# A nanobody against a DUF1653 protein, one mutation at a time

The target is a DUF1653 domain-containing protein from Microbacterium, and the binder is a nanobody.

Target sequence, numbered from its first residue: MGLPSGAQGGSHRRREDNMDRVIDPRFESRQVTDDEWLIVDHRYGPNDLRGTVACVYRVEDGVVDVVWLRDLPLAGCYQTVFDVLEDIRRFYVHEEHKHLHAV

Starting nanobody, also numbered straight along the chain: QVQLVESGGGLVQAGGSLRLSCAASGNIGRVSMVGWYRQTPGSQRELVATIIIPKSRPAGNTNYVDSVKGRFTISGDNAKNTVYLQMSSLKPEDTAVYYCNLLARLIGEPDFENYWGQGTQVTVSS

The two are predicted to dock like this:
Amino acid sequence: MGLPSGAQGGSHRRREDNMDRVIDPRFESRQVTDDEWLIVDHRYGPNDLRGTVACVYRVEDGVVDVVWLRDLPLAGCYQTVFDVLEDIRRFYVHEEHKHLHAV
Amino acid sequence: QVQLVESGGGLVQAGGSLRLSCAASGNIGRVSMVGWYRQTPGSQRELVATIIIPKSRPAGNTNYVDSVKGRFTISGDNAKNTVYLQMSSLKPEDTAVYYCNLLARLIGEPDFENYWGQGTQVTVSS
């Protein structure tokens, strides 16, 4: 029982990982102005303010400050908004592994 | 403790304007987020607009749902701990109870939590 495309599910993990990130990213940065971004968590509905993770502000080239709207043990300053987003993603991957192993 | 008091609702003809206010009191931390919501009977509360209020920066980072863009404006007055929703070009479909919600961490508390006002009725007649 193979896939019609000839691609077996487990044999193309890198492609599946890329498609998962493209199709359904949990965390998204939304640019609000030239110097401001909002980081949102899509596991909350669009009507739930708890989906707001952080507001990110450019202080100068290569420096952004983070105002956290969620209690996370992460830094308050980064080089880019992308670094903020990746640190959030890394934190939550680690948290998911802890829940799977705690049981 | 946090208390939220909405005001400014009422009856207005289509095409008219109203300004809603949400005044907050309490030991609110360095940042909060305020959302205006509306609800009609039989429906869930619907987000209308949001604003971020950091104490160290001007209020900003505003967002709106498509149905109100260009007609509604959310703003904050940090000196009065008050957020406003200026509603213009009102339509009968804007009729609802409007609520403000504050997402904030209180001084001395570990987590951000939601706090709701009691709501203010807006009725737009045709």

Every structure and every outcome below is computed by a model that judges predicted interfaces; nothing here has been measured.

## 1. Phenylalanine 112 to tryptophan

The starting design is the first reference. Its Phe112, in the binding loop CDR3, packs against Leu69 and Arg70 of the target. The mutation swaps one aromatic side chain for a larger one.

This candidate is a far poorer predicted binder, so the reference stays. The model finds no placement it trusts, which leaves no new contacts to read. Tryptophan's extra bulk may not fit here.

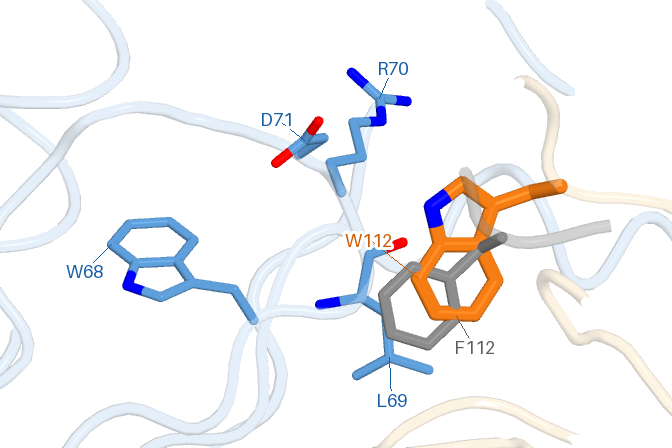
Phenylalanine 112 to tryptophan, near target Trp68, Leu69, Arg70 and Asp71; old side chain gray, new one orange, target residues blue. These views use one predicted model apiece and draw its polar contacts as dashes; a bond that most other predictions lack is treated as absent in the text.

## 2. Arginine 30 to aspartate

Arg30 sits in CDR1 and makes no lasting contact with the target. The mutation replaces a positive charge with a negative one.

The candidate is a better predicted binder and becomes the new reference. Asp30 makes no lasting contact either. Elsewhere, the binder's Ile52 gives up target Leu38 and packs against Leu69 instead. That shift is modest, and the contacts don't really explain the gain.

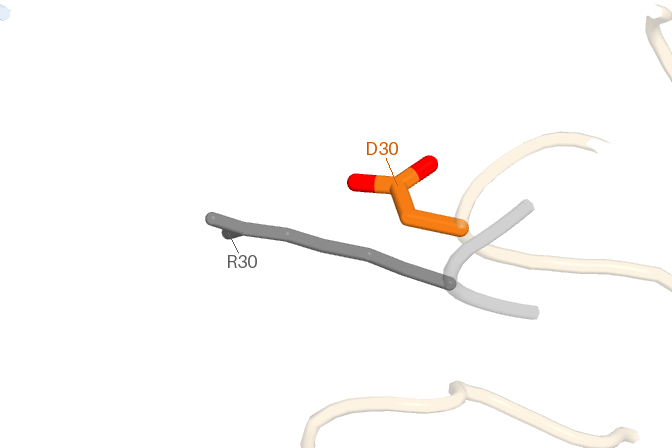
Arginine 30 to aspartate, with no target residue close enough to be drawn.

## 3. Proline 110 to tyrosine

Pro110, in CDR3, only grazes Asp71 of the target. Tyrosine brings a much larger aromatic side chain to the same spot.

The mutation is predicted to impair binding severely, and the reference is unchanged. No reliable pose emerges. A bulky ring may be hard to accommodate here, though losing proline's rigidity could matter as well.

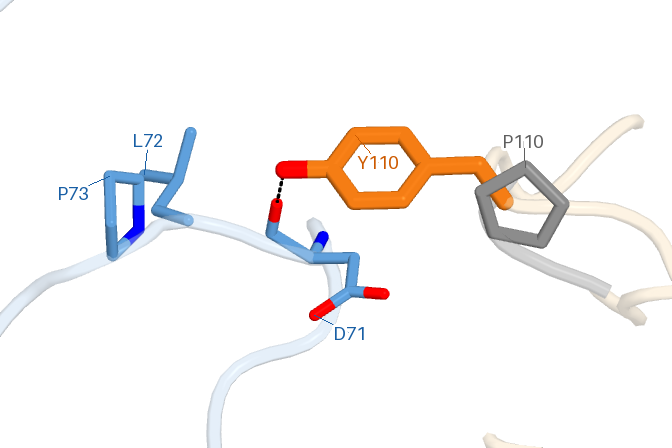
Proline 110 to tyrosine, near target Asp71, Leu72 and Pro73.

## 4. Threonine 50 to alanine

Thr50 lies in CDR2, where it has slight contact with the target's Leu49. Alanine trims the side chain and removes its hydroxyl group.

Despite the small change, this is a far poorer predicted binder, and the reference holds. The model can't place the complex with confidence. So light a contact doesn't account for so large a drop.

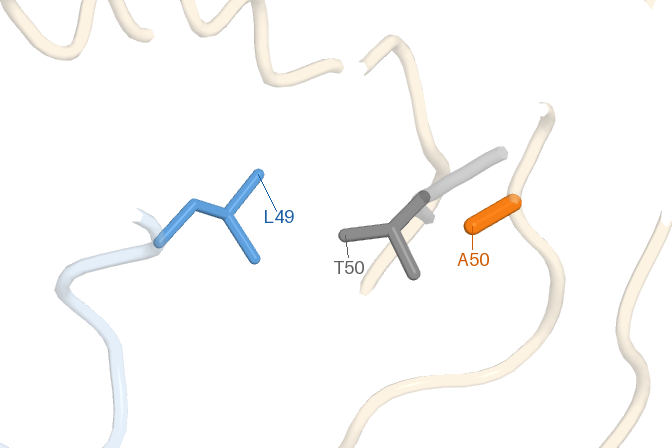
Threonine 50 to alanine, near target Leu49.

## 5. Asparagine 101 to isoleucine

Asn101, in CDR3, packs against target Leu49. Isoleucine is similar in size but has no polar group.

The candidate is a poorer predicted binder, and the reference stays. Ile101 still packs against Leu49, and other binder residues gain contacts: Tyr37 hydrogen-bonds to the backbone of target Pro46, Glu113 forms a salt bridge with Arg50, and Asn114 hydrogen-bonds to Asp48. Asn114 no longer packs against Arg50, and the binder's Asp111 moves away from the like-charged Asp71. On balance these contacts look favorable, so they don't explain the decline.

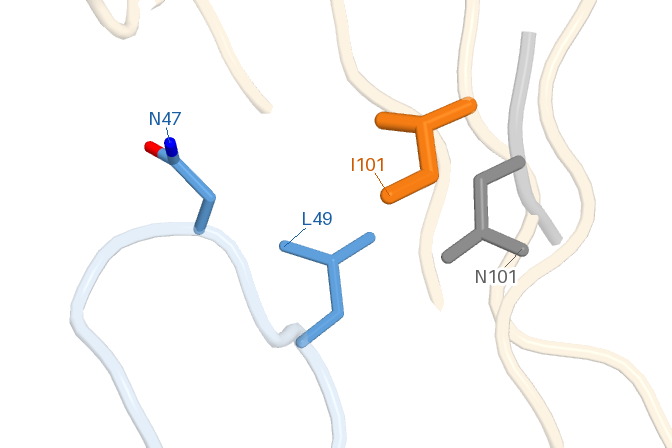
Asparagine 101 to isoleucine, near target Asn47 and Leu49.

## 6. Isoleucine 52 to tyrosine

In the current reference, Ile52 of CDR2 packs against Cys55 and Leu69 of the target. Tyrosine is larger and carries a polar hydroxyl.

Binding is predicted to be strongly impaired, so the reference is kept. The interface can't be modelled with any certainty. A compact, greasy side chain probably suits this nonpolar patch better than a bulky, partly polar one.

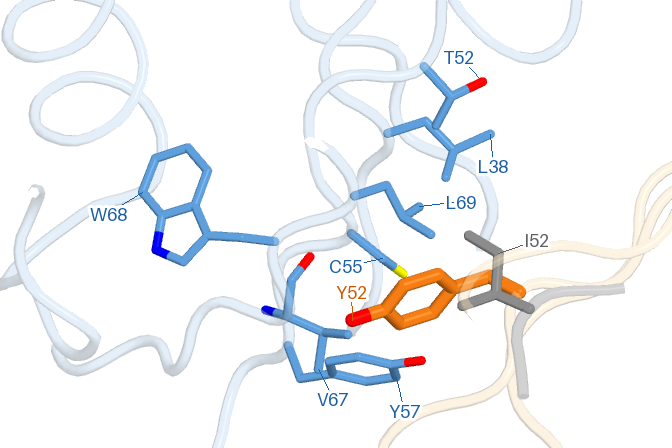
Isoleucine 52 to tyrosine, laid onto the reference pose near target Leu38, Thr52, Cys55, Tyr57, Val67, Trp68 and Leu69.

## 7. Arginine 105 to leucine

Arg105, in CDR3, forms a salt bridge with the target's Asp71. Leucine has no charge to offer in return.

The candidate is a far poorer predicted binder, and the reference remains. The predicted complex loses its definition. Losing the positive charge opposite Asp71 is the likely reason.

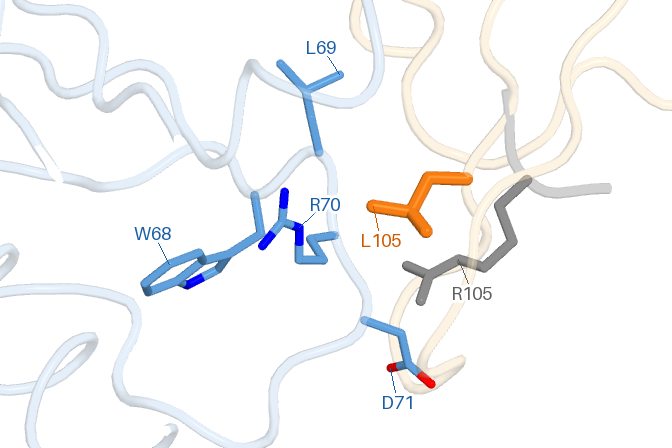
Arginine 105 to leucine, laid onto the reference pose near target Trp68, Leu69, Arg70 and Asp71.

## 8. Serine 32 to asparagine

Ser32, in CDR1, has only a passing contact with target Leu69. Asparagine is longer and offers a larger polar group.

The mutation is predicted to impair binding badly, and the reference stands. Yet Asn32 does engage the target: it packs against Leu69 and its side chain hydrogen-bonds to that residue's backbone. Meanwhile the binder's Val31 loses Val67, Phe112 loses Leu69, and Asp111 is no longer near Asp71. The new polar contact may not repay the lost nonpolar packing.

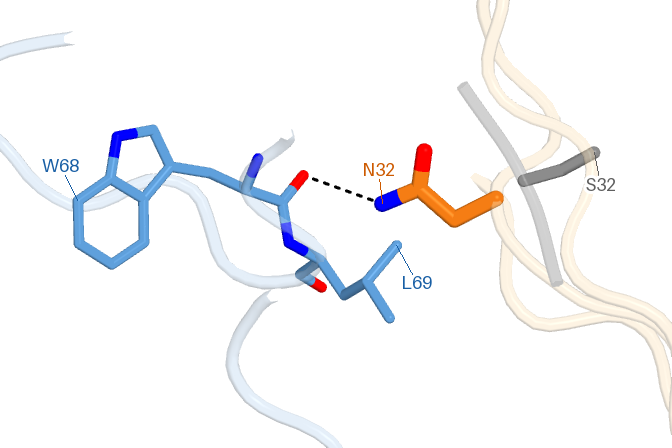
Serine 32 to asparagine, near target Trp68 and Leu69.

## 9. Phenylalanine 112 to isoleucine

This is a second test of Phe112, which packs against target Leu69 and Arg70. Isoleucine is nonpolar too, but smaller and not aromatic.

Again the result is a far poorer predicted binder, leaving the reference in place. The model offers no dependable pose. With both a larger ring and a smaller aliphatic group failing, the site seems to favor phenylalanine's particular size and shape.

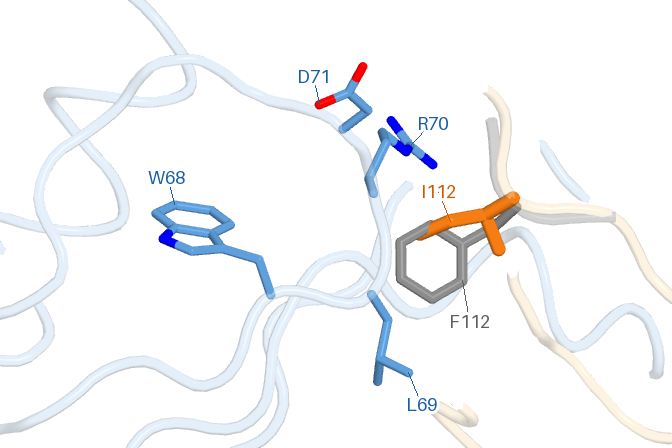
Phenylalanine 112 to isoleucine, laid onto the reference pose near target Trp68, Leu69, Arg70 and Asp71.

## 10. Methionine 33 to phenylalanine

Met33, in CDR1, packs against Leu49 and Thr52 of the target. The mutation trades a flexible chain for a rigid aromatic ring.

The candidate is predicted to bind far less well, and the reference is retained. Its position on the target is unresolved. Methionine may adapt to this site in a way that a stiff ring can't.

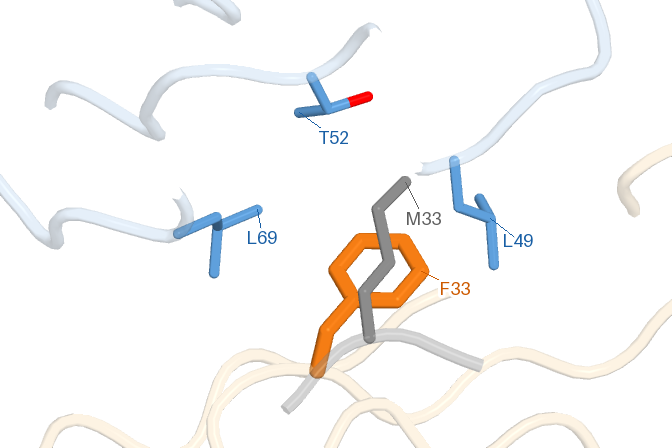
Methionine 33 to phenylalanine, near target Leu49, Thr52 and Leu69.

## 11. Alanine 59 to tyrosine

Ala59, in CDR2, brushes against the target's Tyr57. Tyrosine extends much further.

Predicted binding is about the same, so the reference isn't replaced. Tyr59 packs against target Tyr57 and Asp65, but the binder's Arg57 stops packing against that same Tyr57. One contact seems to be exchanged for another, which would fit the flat result.

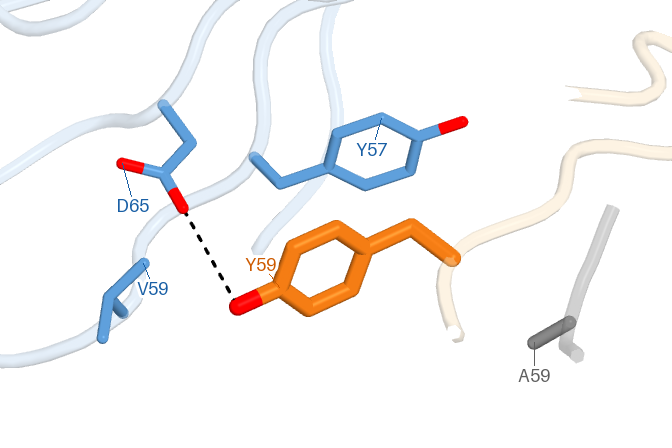
Alanine 59 to tyrosine, with the old binder laid onto the new pose, near target Tyr57, Val59 and Asp65.

## 12. Arginine 105 to isoleucine

Arg105 returns, with its salt bridge to target Asp71. Isoleucine, like leucine before it, is nonpolar and uncharged.

It too is a far poorer predicted binder, and the reference carries on. No trustworthy arrangement is found. Two differently shaped nonpolar replacements now fail alike, which strengthens the case that the positive charge matters.

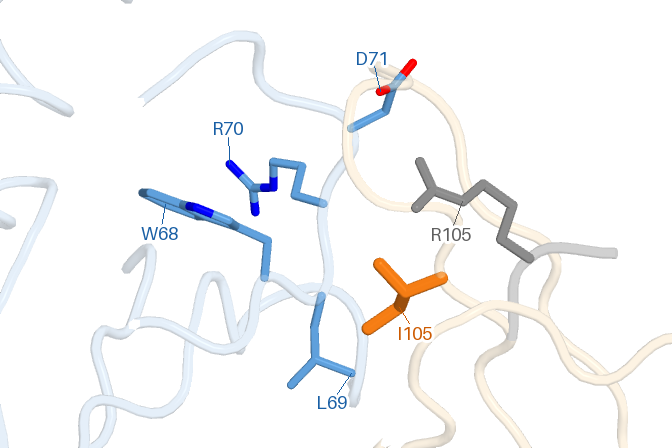
Arginine 105 to isoleucine, laid onto the reference pose near target Trp68, Leu69, Arg70 and Asp71.

## 13. Arginine 57 to threonine

Arg57, in CDR2, packs against target Tyr57; in the starting design it also forms a salt bridge with Asp65. Threonine is short and neutral.

The mutation is predicted to impair binding greatly, so the reference is unchanged. The modelled pose is too uncertain to interpret. Both reach and positive charge are lost, and either could be to blame.

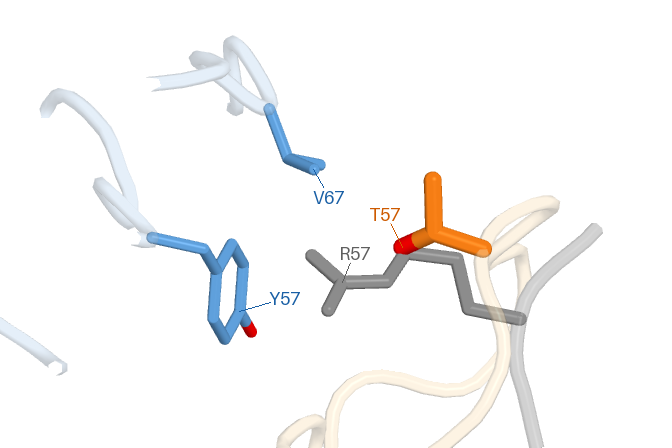
Arginine 57 to threonine, near target Tyr57 and Val67.

## 14. Proline 110 to phenylalanine

Pro110, which lightly meets target Asp71, is tested again. Phenylalanine resembles the earlier tyrosine without its hydroxyl.

This is another far poorer predicted binder, and the reference stays put. The model can't settle the complex. Since both aromatic replacements fail, the hydroxyl is unlikely to be the problem; bulk or the loss of proline remains the better guess.

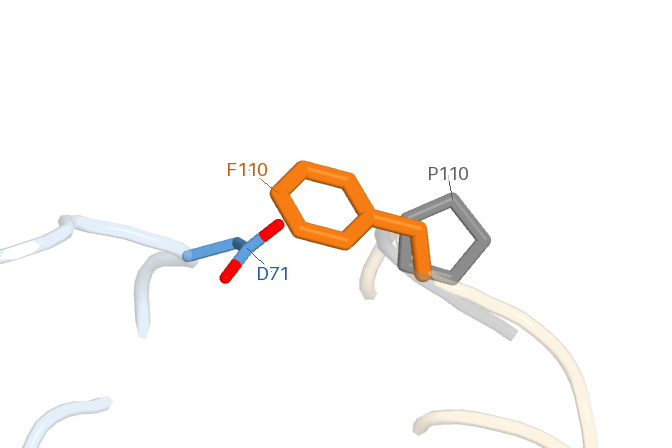
Proline 110 to phenylalanine, laid onto the reference pose near target Asp71.

## 15. Arginine 57 to glutamate

The same Arg57, packed against target Tyr57, now becomes glutamate, which reverses its charge.

The candidate is a far poorer predicted binder, and the reference survives. Once more there is no pose to rely on. A negative side chain near the target's Asp65 would be expected to meet repulsion, and the neutral threonine did no better.

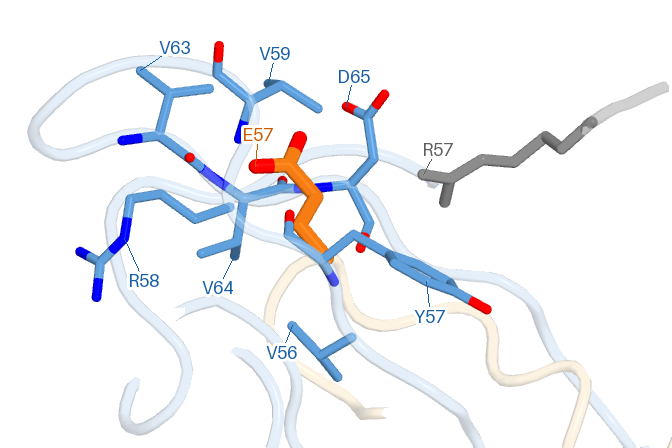
Arginine 57 to glutamate, laid onto the reference pose near target Val56, Tyr57, Arg58, Val59, Val63, Val64 and Asp65.

## 16. Valine 31 to methionine

Val31, in CDR1, packs against target Val67 and Leu69. Methionine remains nonpolar but is longer.

Binding is predicted to be much impaired, and the reference is kept. The complex has no well-defined model. As polarity hardly changes, the added length is the likelier difficulty.

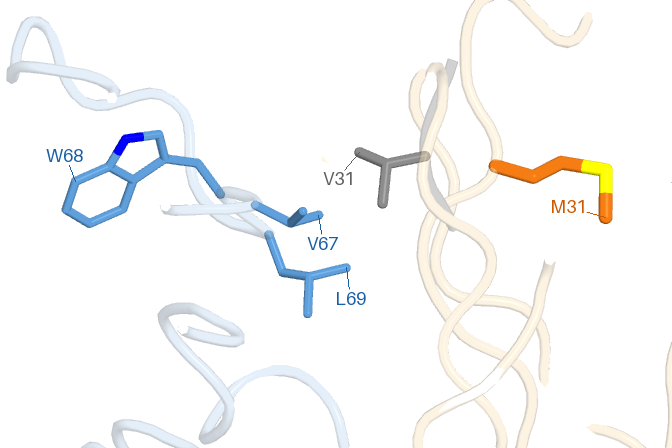
Valine 31 to methionine, laid onto the reference pose near target Val67, Trp68 and Leu69.

## 17. Asparagine 101 to arginine

Asn101, packed against target Leu49, is tested a second time. Arginine is much longer and positively charged.

This is a far poorer predicted binder, and the reference holds its place. No pose can be trusted. A long, charged side chain seems a poor match for Leu49, with the target's own Arg50 next in sequence.

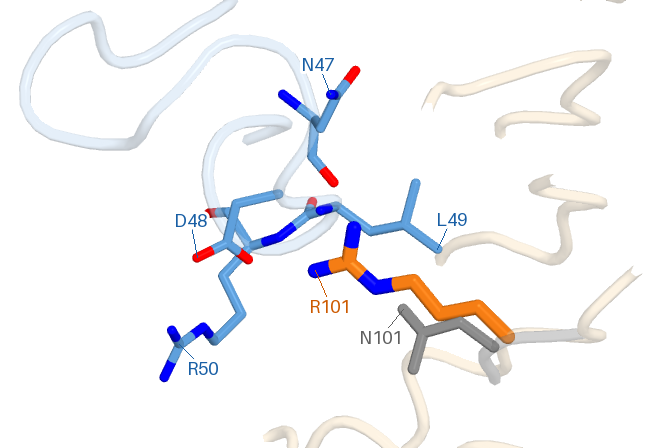
Asparagine 101 to arginine, laid onto the reference pose near target Asn47, Asp48, Leu49 and Arg50.

## 18. Asparagine 114 to leucine

Asn114, in CDR3, packs against Arg50 of the target. Leucine exchanges its polar group for a nonpolar one.

The candidate is a better predicted binder and becomes the new reference, keeping Asp30 as well. Leu114 still packs against Arg50. Its nonpolar side chain may pair better with the carbon-rich stretch of the arginine.

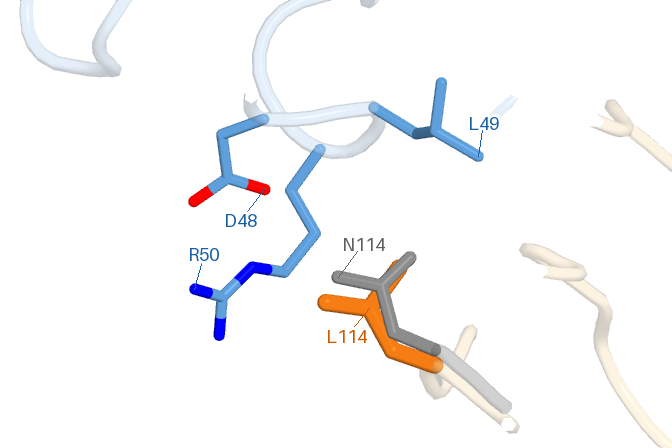
Asparagine 114 to leucine, near target Asp48, Leu49 and Arg50.

## 19. Leucine 103 to phenylalanine

Leu103, in CDR3, packs against target Leu49 and Arg50. Phenylalanine is larger and aromatic.

Predicted binding is essentially unchanged, so the reference stays. Phe103 keeps both contacts and adds Leu69, while the binder's Ile52 loses Leu69. The gain and the loss may roughly cancel.

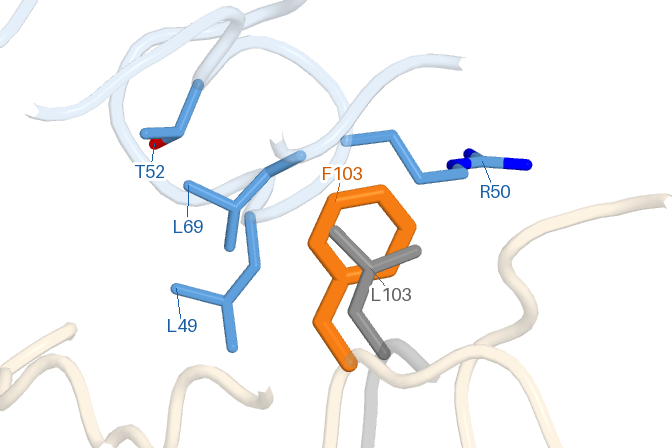
Leucine 103 to phenylalanine, near target Leu49, Arg50, Thr52 and Leu69.

## The best design

The best candidate overall is the one from trial 18, carrying aspartate 30 and leucine 114. It is a far better predicted binder than the starting design, and its modelled interface is confident.

Final nanobody: QVQLVESGGGLVQAGGSLRLSCAASGNIGDVSMVGWYRQTPGSQRELVATIIIPKSRPAGNTNYVDSVKGRFTISGDNAKNTVYLQMSSLKPEDTAVYYCNLLARLIGEPDFELYWGQGTQVTVSS

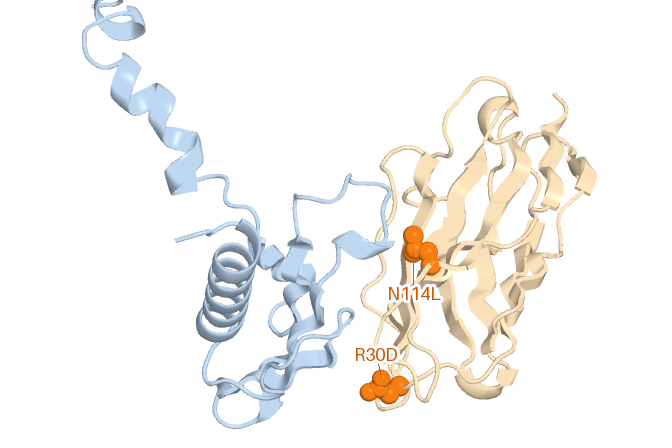
The whole final complex, target pale blue and binder pale orange, with the side chains that differ from the start as orange spheres.

## What this target wants from a binder

The predictions favor a binder that pairs snug nonpolar contacts with well-placed positive charges. Two arginines matter most for charge: Arg105 opposite target Asp71, and Arg57 beside Tyr57 and Asp65. No replacement tried at either position holds up, so both are best left as arginine.

The nonpolar contacts look demanding about shape. Val31, Ile52 and Phe112 meet a patch that includes Cys55, Val67 and Leu69, while Met33 packs against Leu49 and Thr52. Every substitution tried at these four positions is predicted to be much worse, even when it stays nonpolar. Leu103 is more forgiving, since phenylalanine does about as well.

Position 114 favors leucine over asparagine against Arg50. Position 101 favors asparagine, with isoleucine poorer and arginine far poorer. Position 30 favors aspartate over arginine, for reasons the contacts don't show.

Light contact doesn't mean freedom to change. Avoid aromatic residues at Pro110, asparagine at Ser32 and alanine at Thr50. Position 59 tolerates tyrosine but gains nothing from it. More broadly, a new contact is worth little if it costs an existing one.